Designing an antibody Fv against a Myxococcales helix-hairpin-helix protein

The target is the helix-hairpin-helix DNA-binding motif class 1 domain-containing protein from a Myxococcales bacterium, possibly just one domain of it.

Target sequence, whose residues carry no prefix: MKPLWLMIASLTASPTLAAPALEGQVNINTAKVTDLVKLPGIGPKKAAAIVRLRERKAFTRPVQIRRIKGIGMRTYKKLLPHLTIVGDTNIKEKDCRR

Starting Fv, numbered sequentially along its heavy (H:) and light (L:) chains: VH: QVQLQQSRAELARPGASVKMSCKASGYDFTVYDMQWVKQRPGQALEWIGYIDPYDGNTKNNQKFKDKATLTADKSSSTAYMQLSSLTSDDSAVYYCARESRDFDYWGQGTTLTVSS VL: DIVLTQSPAILSVTPGDSVSLSCRASQSISKNLHWYQQRSHESPRLLITYASDLESGIPSRFSGNGSGTDFTLNINSVETEDFGMYFCQQSSKLPLTFGGGTKLEIK

Every structure and outcome here is a computer prediction, not a laboratory measurement.

1. Do N to K at position L:32 and S to V at position L:91 make a better, worse or equivalent binder? Equivalent to the starting baseline, by prediction, so neither is kept. L:K32 adds a salt bridge to E55, while L:V91 rests against R56 as serine does. The added charge pair brings no evident net benefit.

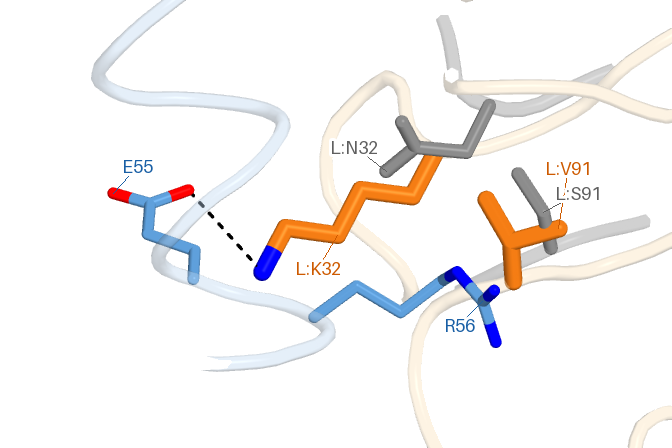
L:N32K and L:S91V near E55 and R56, with old side chains gray, new ones orange and target residues blue. Throughout, dashed lines are the polar contacts of just the one model drawn; the text goes by what most predictions agree on, which may be fewer bonds.

2. How do D to N at position H:28 and L to W at position L:94 look for binding? Very poor: predicted binding deteriorates sharply. L:W94 gains contact with K57 and H:R101 a backbone hydrogen bond to R56, but neutral H:N28 loses aspartate's salt bridge to R66. That loss may outweigh the gains, or tryptophan may fit badly.

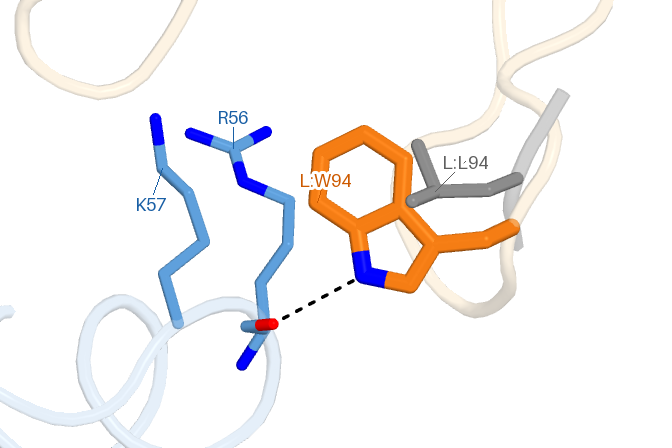
L:L94W with target R56 and K57.

3. With Y to A at position H:50 and Y to I at position L:50, does the variant retain, exceed or fall short of baseline binding? It is predicted to fall far short. The tyrosines lie against K57 and R52, respectively, and without them no reliable pose emerges. Their rings plausibly support those long side chains, though either mutation could be responsible.

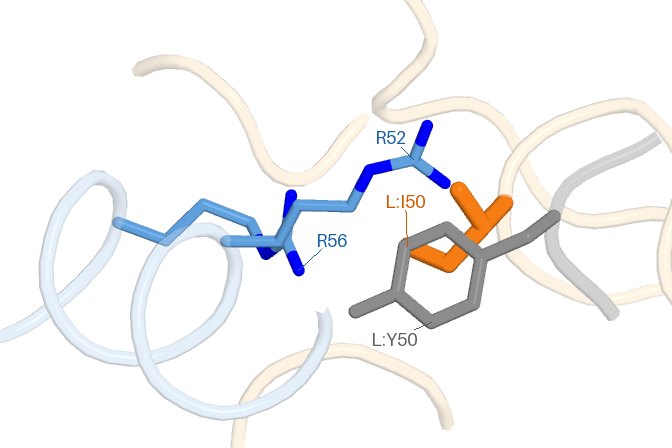
L:Y50I with target R52 and R56.

4. Is the binder better, worse or equivalent with R to I at position H:101 and S to T at position L:56? Better, as modelled, and this becomes the baseline. H:I101 keeps arginine's contact with L53, while L:T56 loses a faint touch on K69. Removing a positive charge beside this basic surface may help, but neither mutation is tested alone.

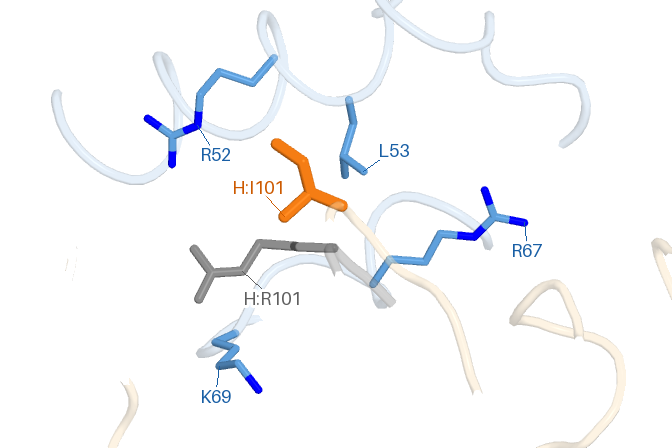
H:R101I with target R52, L53, R67 and K69.

5. What is the outlook for S to P at position H:100 with S to E at position L:91? Computed binding is much weaker. H:P100 still meets R67, and L:E91 turns a marginal contact with R56 into a salt bridge. The contacts do not explain the decline; proline might constrain the heavy chain's third binding loop unfavorably.

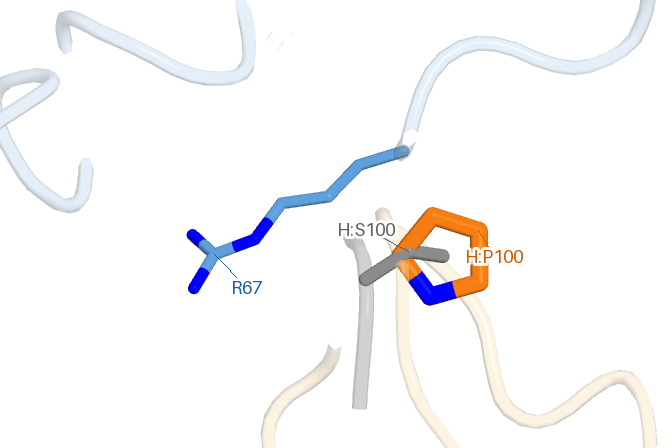
H:S100P with target R67.

6. Does binding hold, rise or fall with Y to D at position H:32 and I to D at position H:101? It falls steeply in the prediction, leaving no trustworthy pose. In the baseline, H:Y32 hydrogen-bonds to the R66 backbone and leans on R67, while H:I101 meets L53. Short, charged aspartates probably replace such packing poorly, even on a basic target.

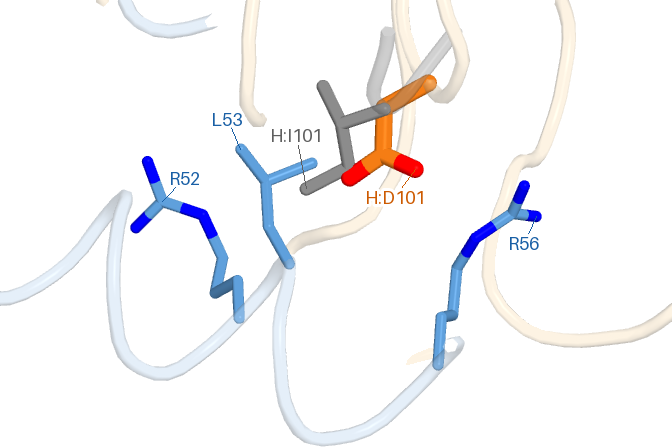
H:I101D with target R52, L53 and R56.

7. Are E to Y at position L:55 and S to E at position L:91 better, worse or equivalent? The predicted binding is about equivalent, and the baseline stays. L:Y55 gives up a salt bridge to K69 while L:E91 makes one to R56, so the effects may cancel. Glutamate's tolerance here casts further suspicion on the proline in trial 5.

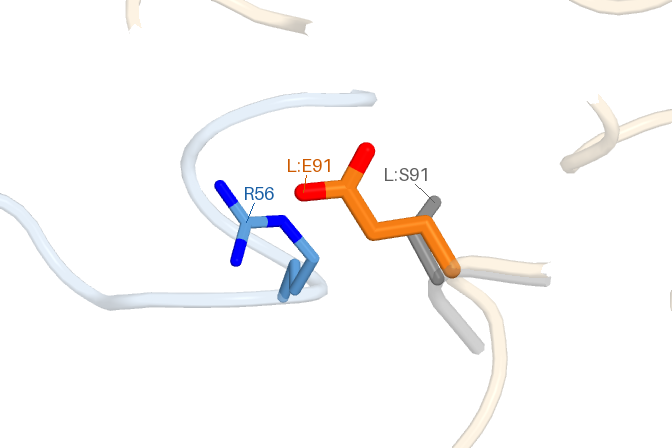
L:S91E with target R56.

8. How does binding fare with D to E at position H:33 and E to Q at position H:99? It is expected to weaken. The longer H:E33 pairs with R56 and K57 instead of K57 and R67. H:Q99 touches R56 without glutamate's salt bridge, and H:Y50 loses K57. Both the reach and the charge of these acids may matter.

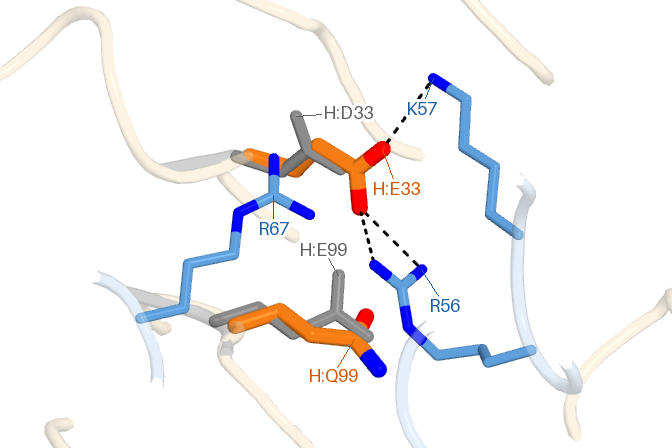
H:D33E and H:E99Q with target R56, K57 and R67.

9. Do T to M at position H:30 and Y to Q at position H:54 match, beat or trail the baseline? They trail it in modelled binding. The backbone hydrogen bond from H:30 to R61 survives, as does the packing of H:54 on R61. The contacts leave this unexplained, although glutamine may support arginine less well than a flat ring.

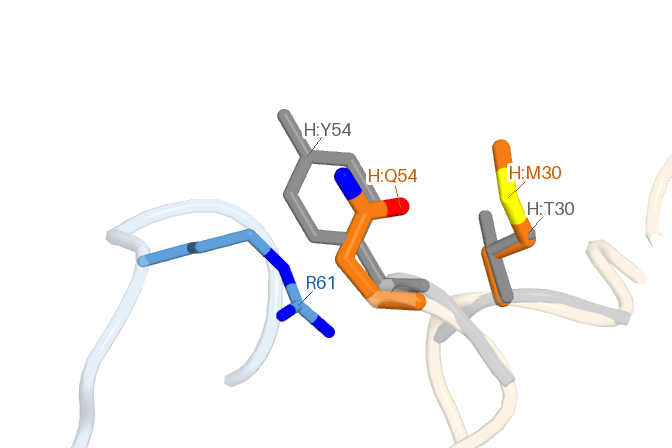
H:T30M and H:Y54Q with target R61.

10. Would I to Q at position H:101 and N to K at position L:32 give a better, worse or equivalent binder? A better one, by prediction, and both enter the baseline. H:Q101 trades firm packing on L53 for light contact with A49, L53, R67, I68 and K69. L:K32 again bridges to E55. A neutral polar residue may suit the mixed surroundings of H:101, though its contribution is not isolated.

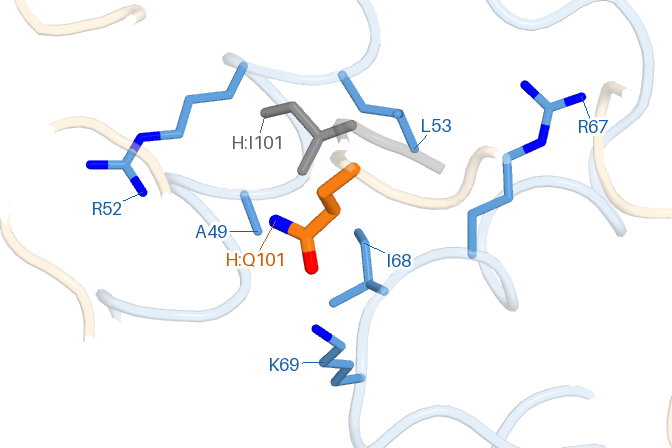
H:I101Q with target A49, R52, L53, R67, I68 and K69.

11. How promising are D to G at position H:52 and D to Y at position H:102? Not at all: computed binding drops greatly, with no dependable pose. H:D52 only grazes T60, R61 and Q64, and H:D102 only grazes K69. Such faint contacts explain little, but the aspartates may maintain loop shape or overall charge attraction.

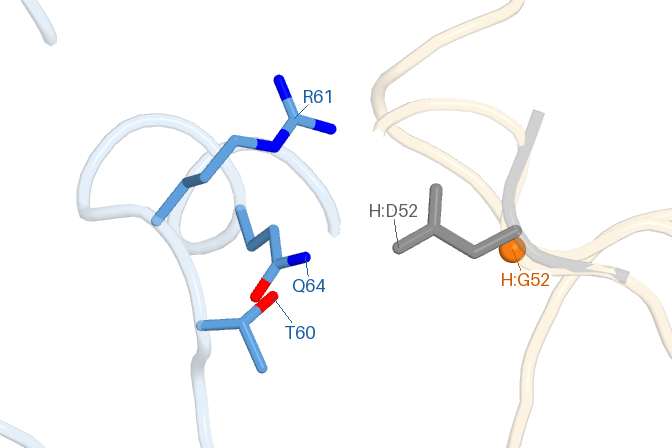
H:D52G, laid onto the earlier design's pose, with target T60, R61 and Q64.

12. Is baseline binding retained, exceeded or missed with V to N at position H:31 and L to E at position L:96? It is missed by a wide predicted margin. H:N31 keeps V63 and the backbone hydrogen bond to R67 but loses R66. L:E96 swaps packing on R56 for a salt bridge. Either site may prefer a nonpolar side chain.

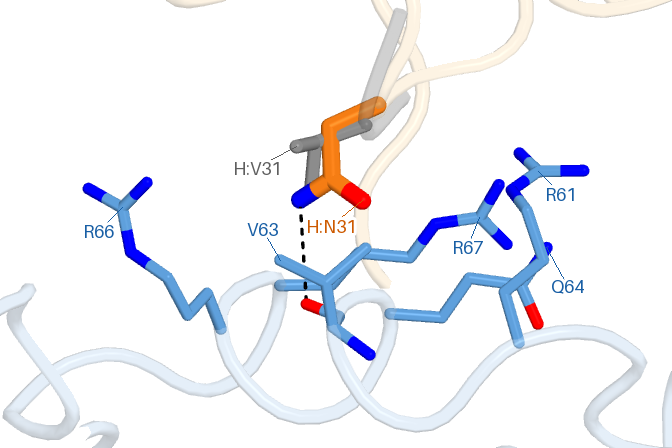
H:V31N with target R61, V63, Q64, R66 and R67.

13. Do D to P at position L:53 and L to I at position L:96 leave the binder better, worse or equivalent? Worse, as computed. L:P53 loses the salt bridge to R52, and L:I96 loses leucine's contact with R56. Neither finds a replacement, and even a change in branching appears enough to lose touch with R56.

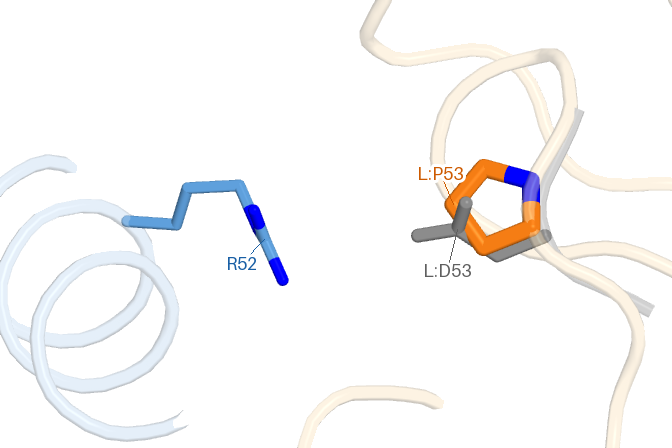
L:D53P with target R52.

14. How do V to F at position H:31 and E to G at position H:99 look? Very poor, with far weaker predicted binding and no credible pose. Glycine cannot make glutamate's salt bridges to R56 and K57, and phenylalanine may crowd valine's place beside V63 and R66. Either could account for the result.

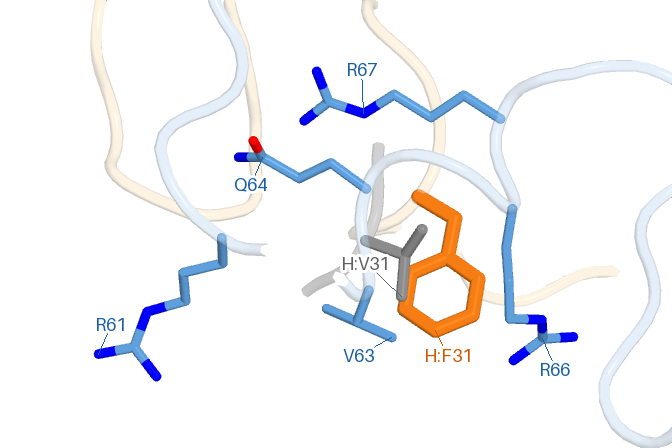
H:V31F with target R61, V63, Q64, R66 and R67.

15. Do Y to D at position L:50 and L to D at position L:94 retain, exceed or fall short of baseline binding? They exceed it in the prediction and form the new baseline. L:D50 keeps tyrosine's contact with R52 and adds a salt bridge, taking over from L:D53. L:D94 turns a slight touch on R56 into another. Elsewhere, H:D104 and L:T49 gain K69 and L:K32 gains R52, while H:V31 loses R66. Charge matching is the likely benefit, so L:50 need not be aromatic.

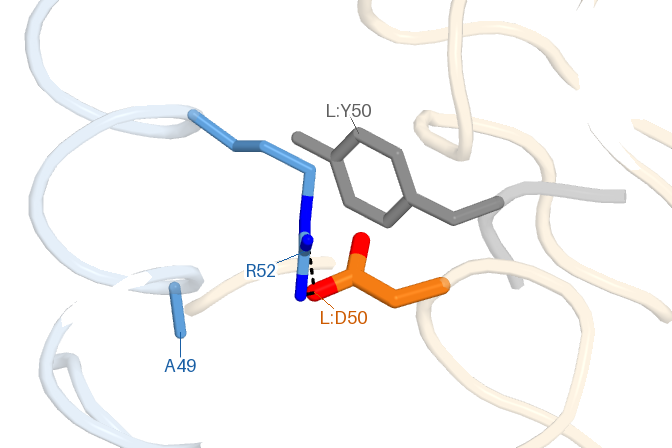
L:Y50D with target A49 and R52.

16. Better, worse or equivalent: what comes of V to Y at position H:31 and S to W at position L:91? A worse binder is predicted. H:Y31 keeps valine's contacts, while L:W91 presses against R52 and R56 but loses a backbone hydrogen bond to R56. H:Y32 loses its bond to the R66 backbone, and L:T49 leaves K69. The added bulk may shift the fit.

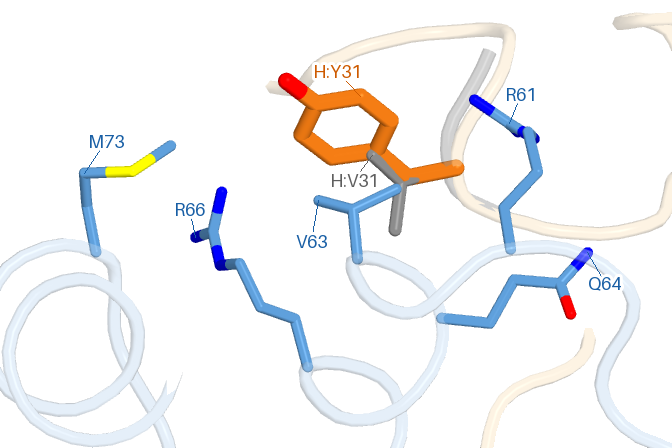
H:V31Y with target R61, V63, Q64, R66 and M73.

17. How does binding look with Y to F at position H:32 and S to R at position H:100? Essentially unchanged, as modelled, so neither is kept. Both keep their packing but lose hydrogen bonds, to the R66 backbone and K69 respectively. K69 parts from H:D102, H:D104 and L:T49 and pairs with L:D53, while H:Q101 gains a backbone bond with R67. These exchanges apparently balance.

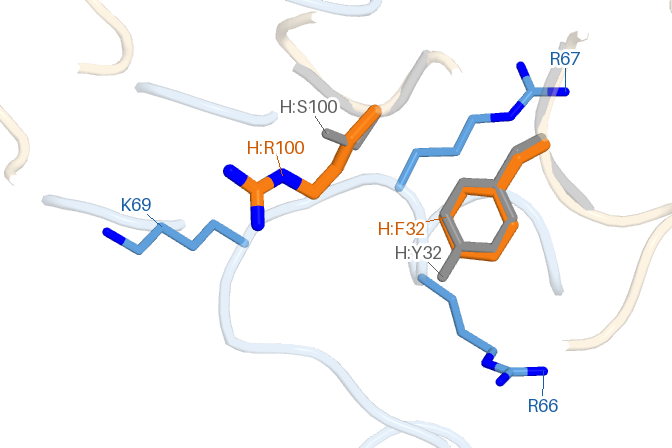
H:Y32F and H:S100R with target R66, R67 and K69.

The best design comes from trial 15 and is predicted to bind far better than the start, with a confidently modelled interface. It carries H:R101Q, L:N32K, L:Y50D, L:S56T and L:L94D.

Final sequence: VH: QVQLQQSRAELARPGASVKMSCKASGYDFTVYDMQWVKQRPGQALEWIGYIDPYDGNTKNNQKFKDKATLTADKSSSTAYMQLSSLTSDDSAVYYCARESQDFDYWGQGTTLTVSS VL: DIVLTQSPAILSVTPGDSVSLSCRASQSISKKLHWYQQRSHESPRLLITDASDLETGIPSRFSGNGSGTDFTLNINSVETEDFGMYFCQQSSKDPLTFGGGTKLEIK

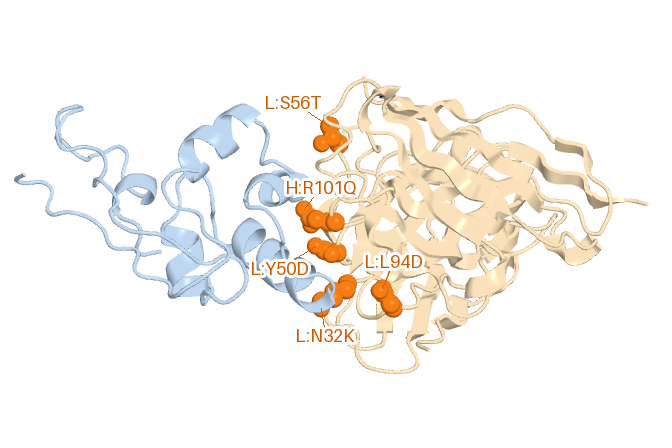
The final complex, with the target pale blue, the binder pale orange and side chains that differ from the start as orange spheres.

What does this target want from a binder? The predictions favor well-placed acids facing its basic surface: H:D28 for R66, H:D33 for K57 and R67, H:E99 for R56 and K57, L:D50 for R52, L:D94 for R56 and L:D53 for K45. H:D102, H:D104 and L:E55 gather around K69, whose partners seem more exchangeable. The target's acidic E55 is met by L:K32.

Between these charges, the predictions favor rings at H:32, H:50 and H:54, against R66 and R67, K57 and R61 respectively. They also favor compact valine at H:31 beside V63, leucine at L:96 against R56, and neutral glutamine at H:101 beside I68 and K69.

They argue against removing the heavy chain's acids, proline at H:100 or L:53, and bulky rings at H:31 or L:91. Adding acids indiscriminately is also disfavored, since variants with them at H:32, H:101 or L:96 fare badly. Because all mutations come in pairs, each single-position preference remains an inference.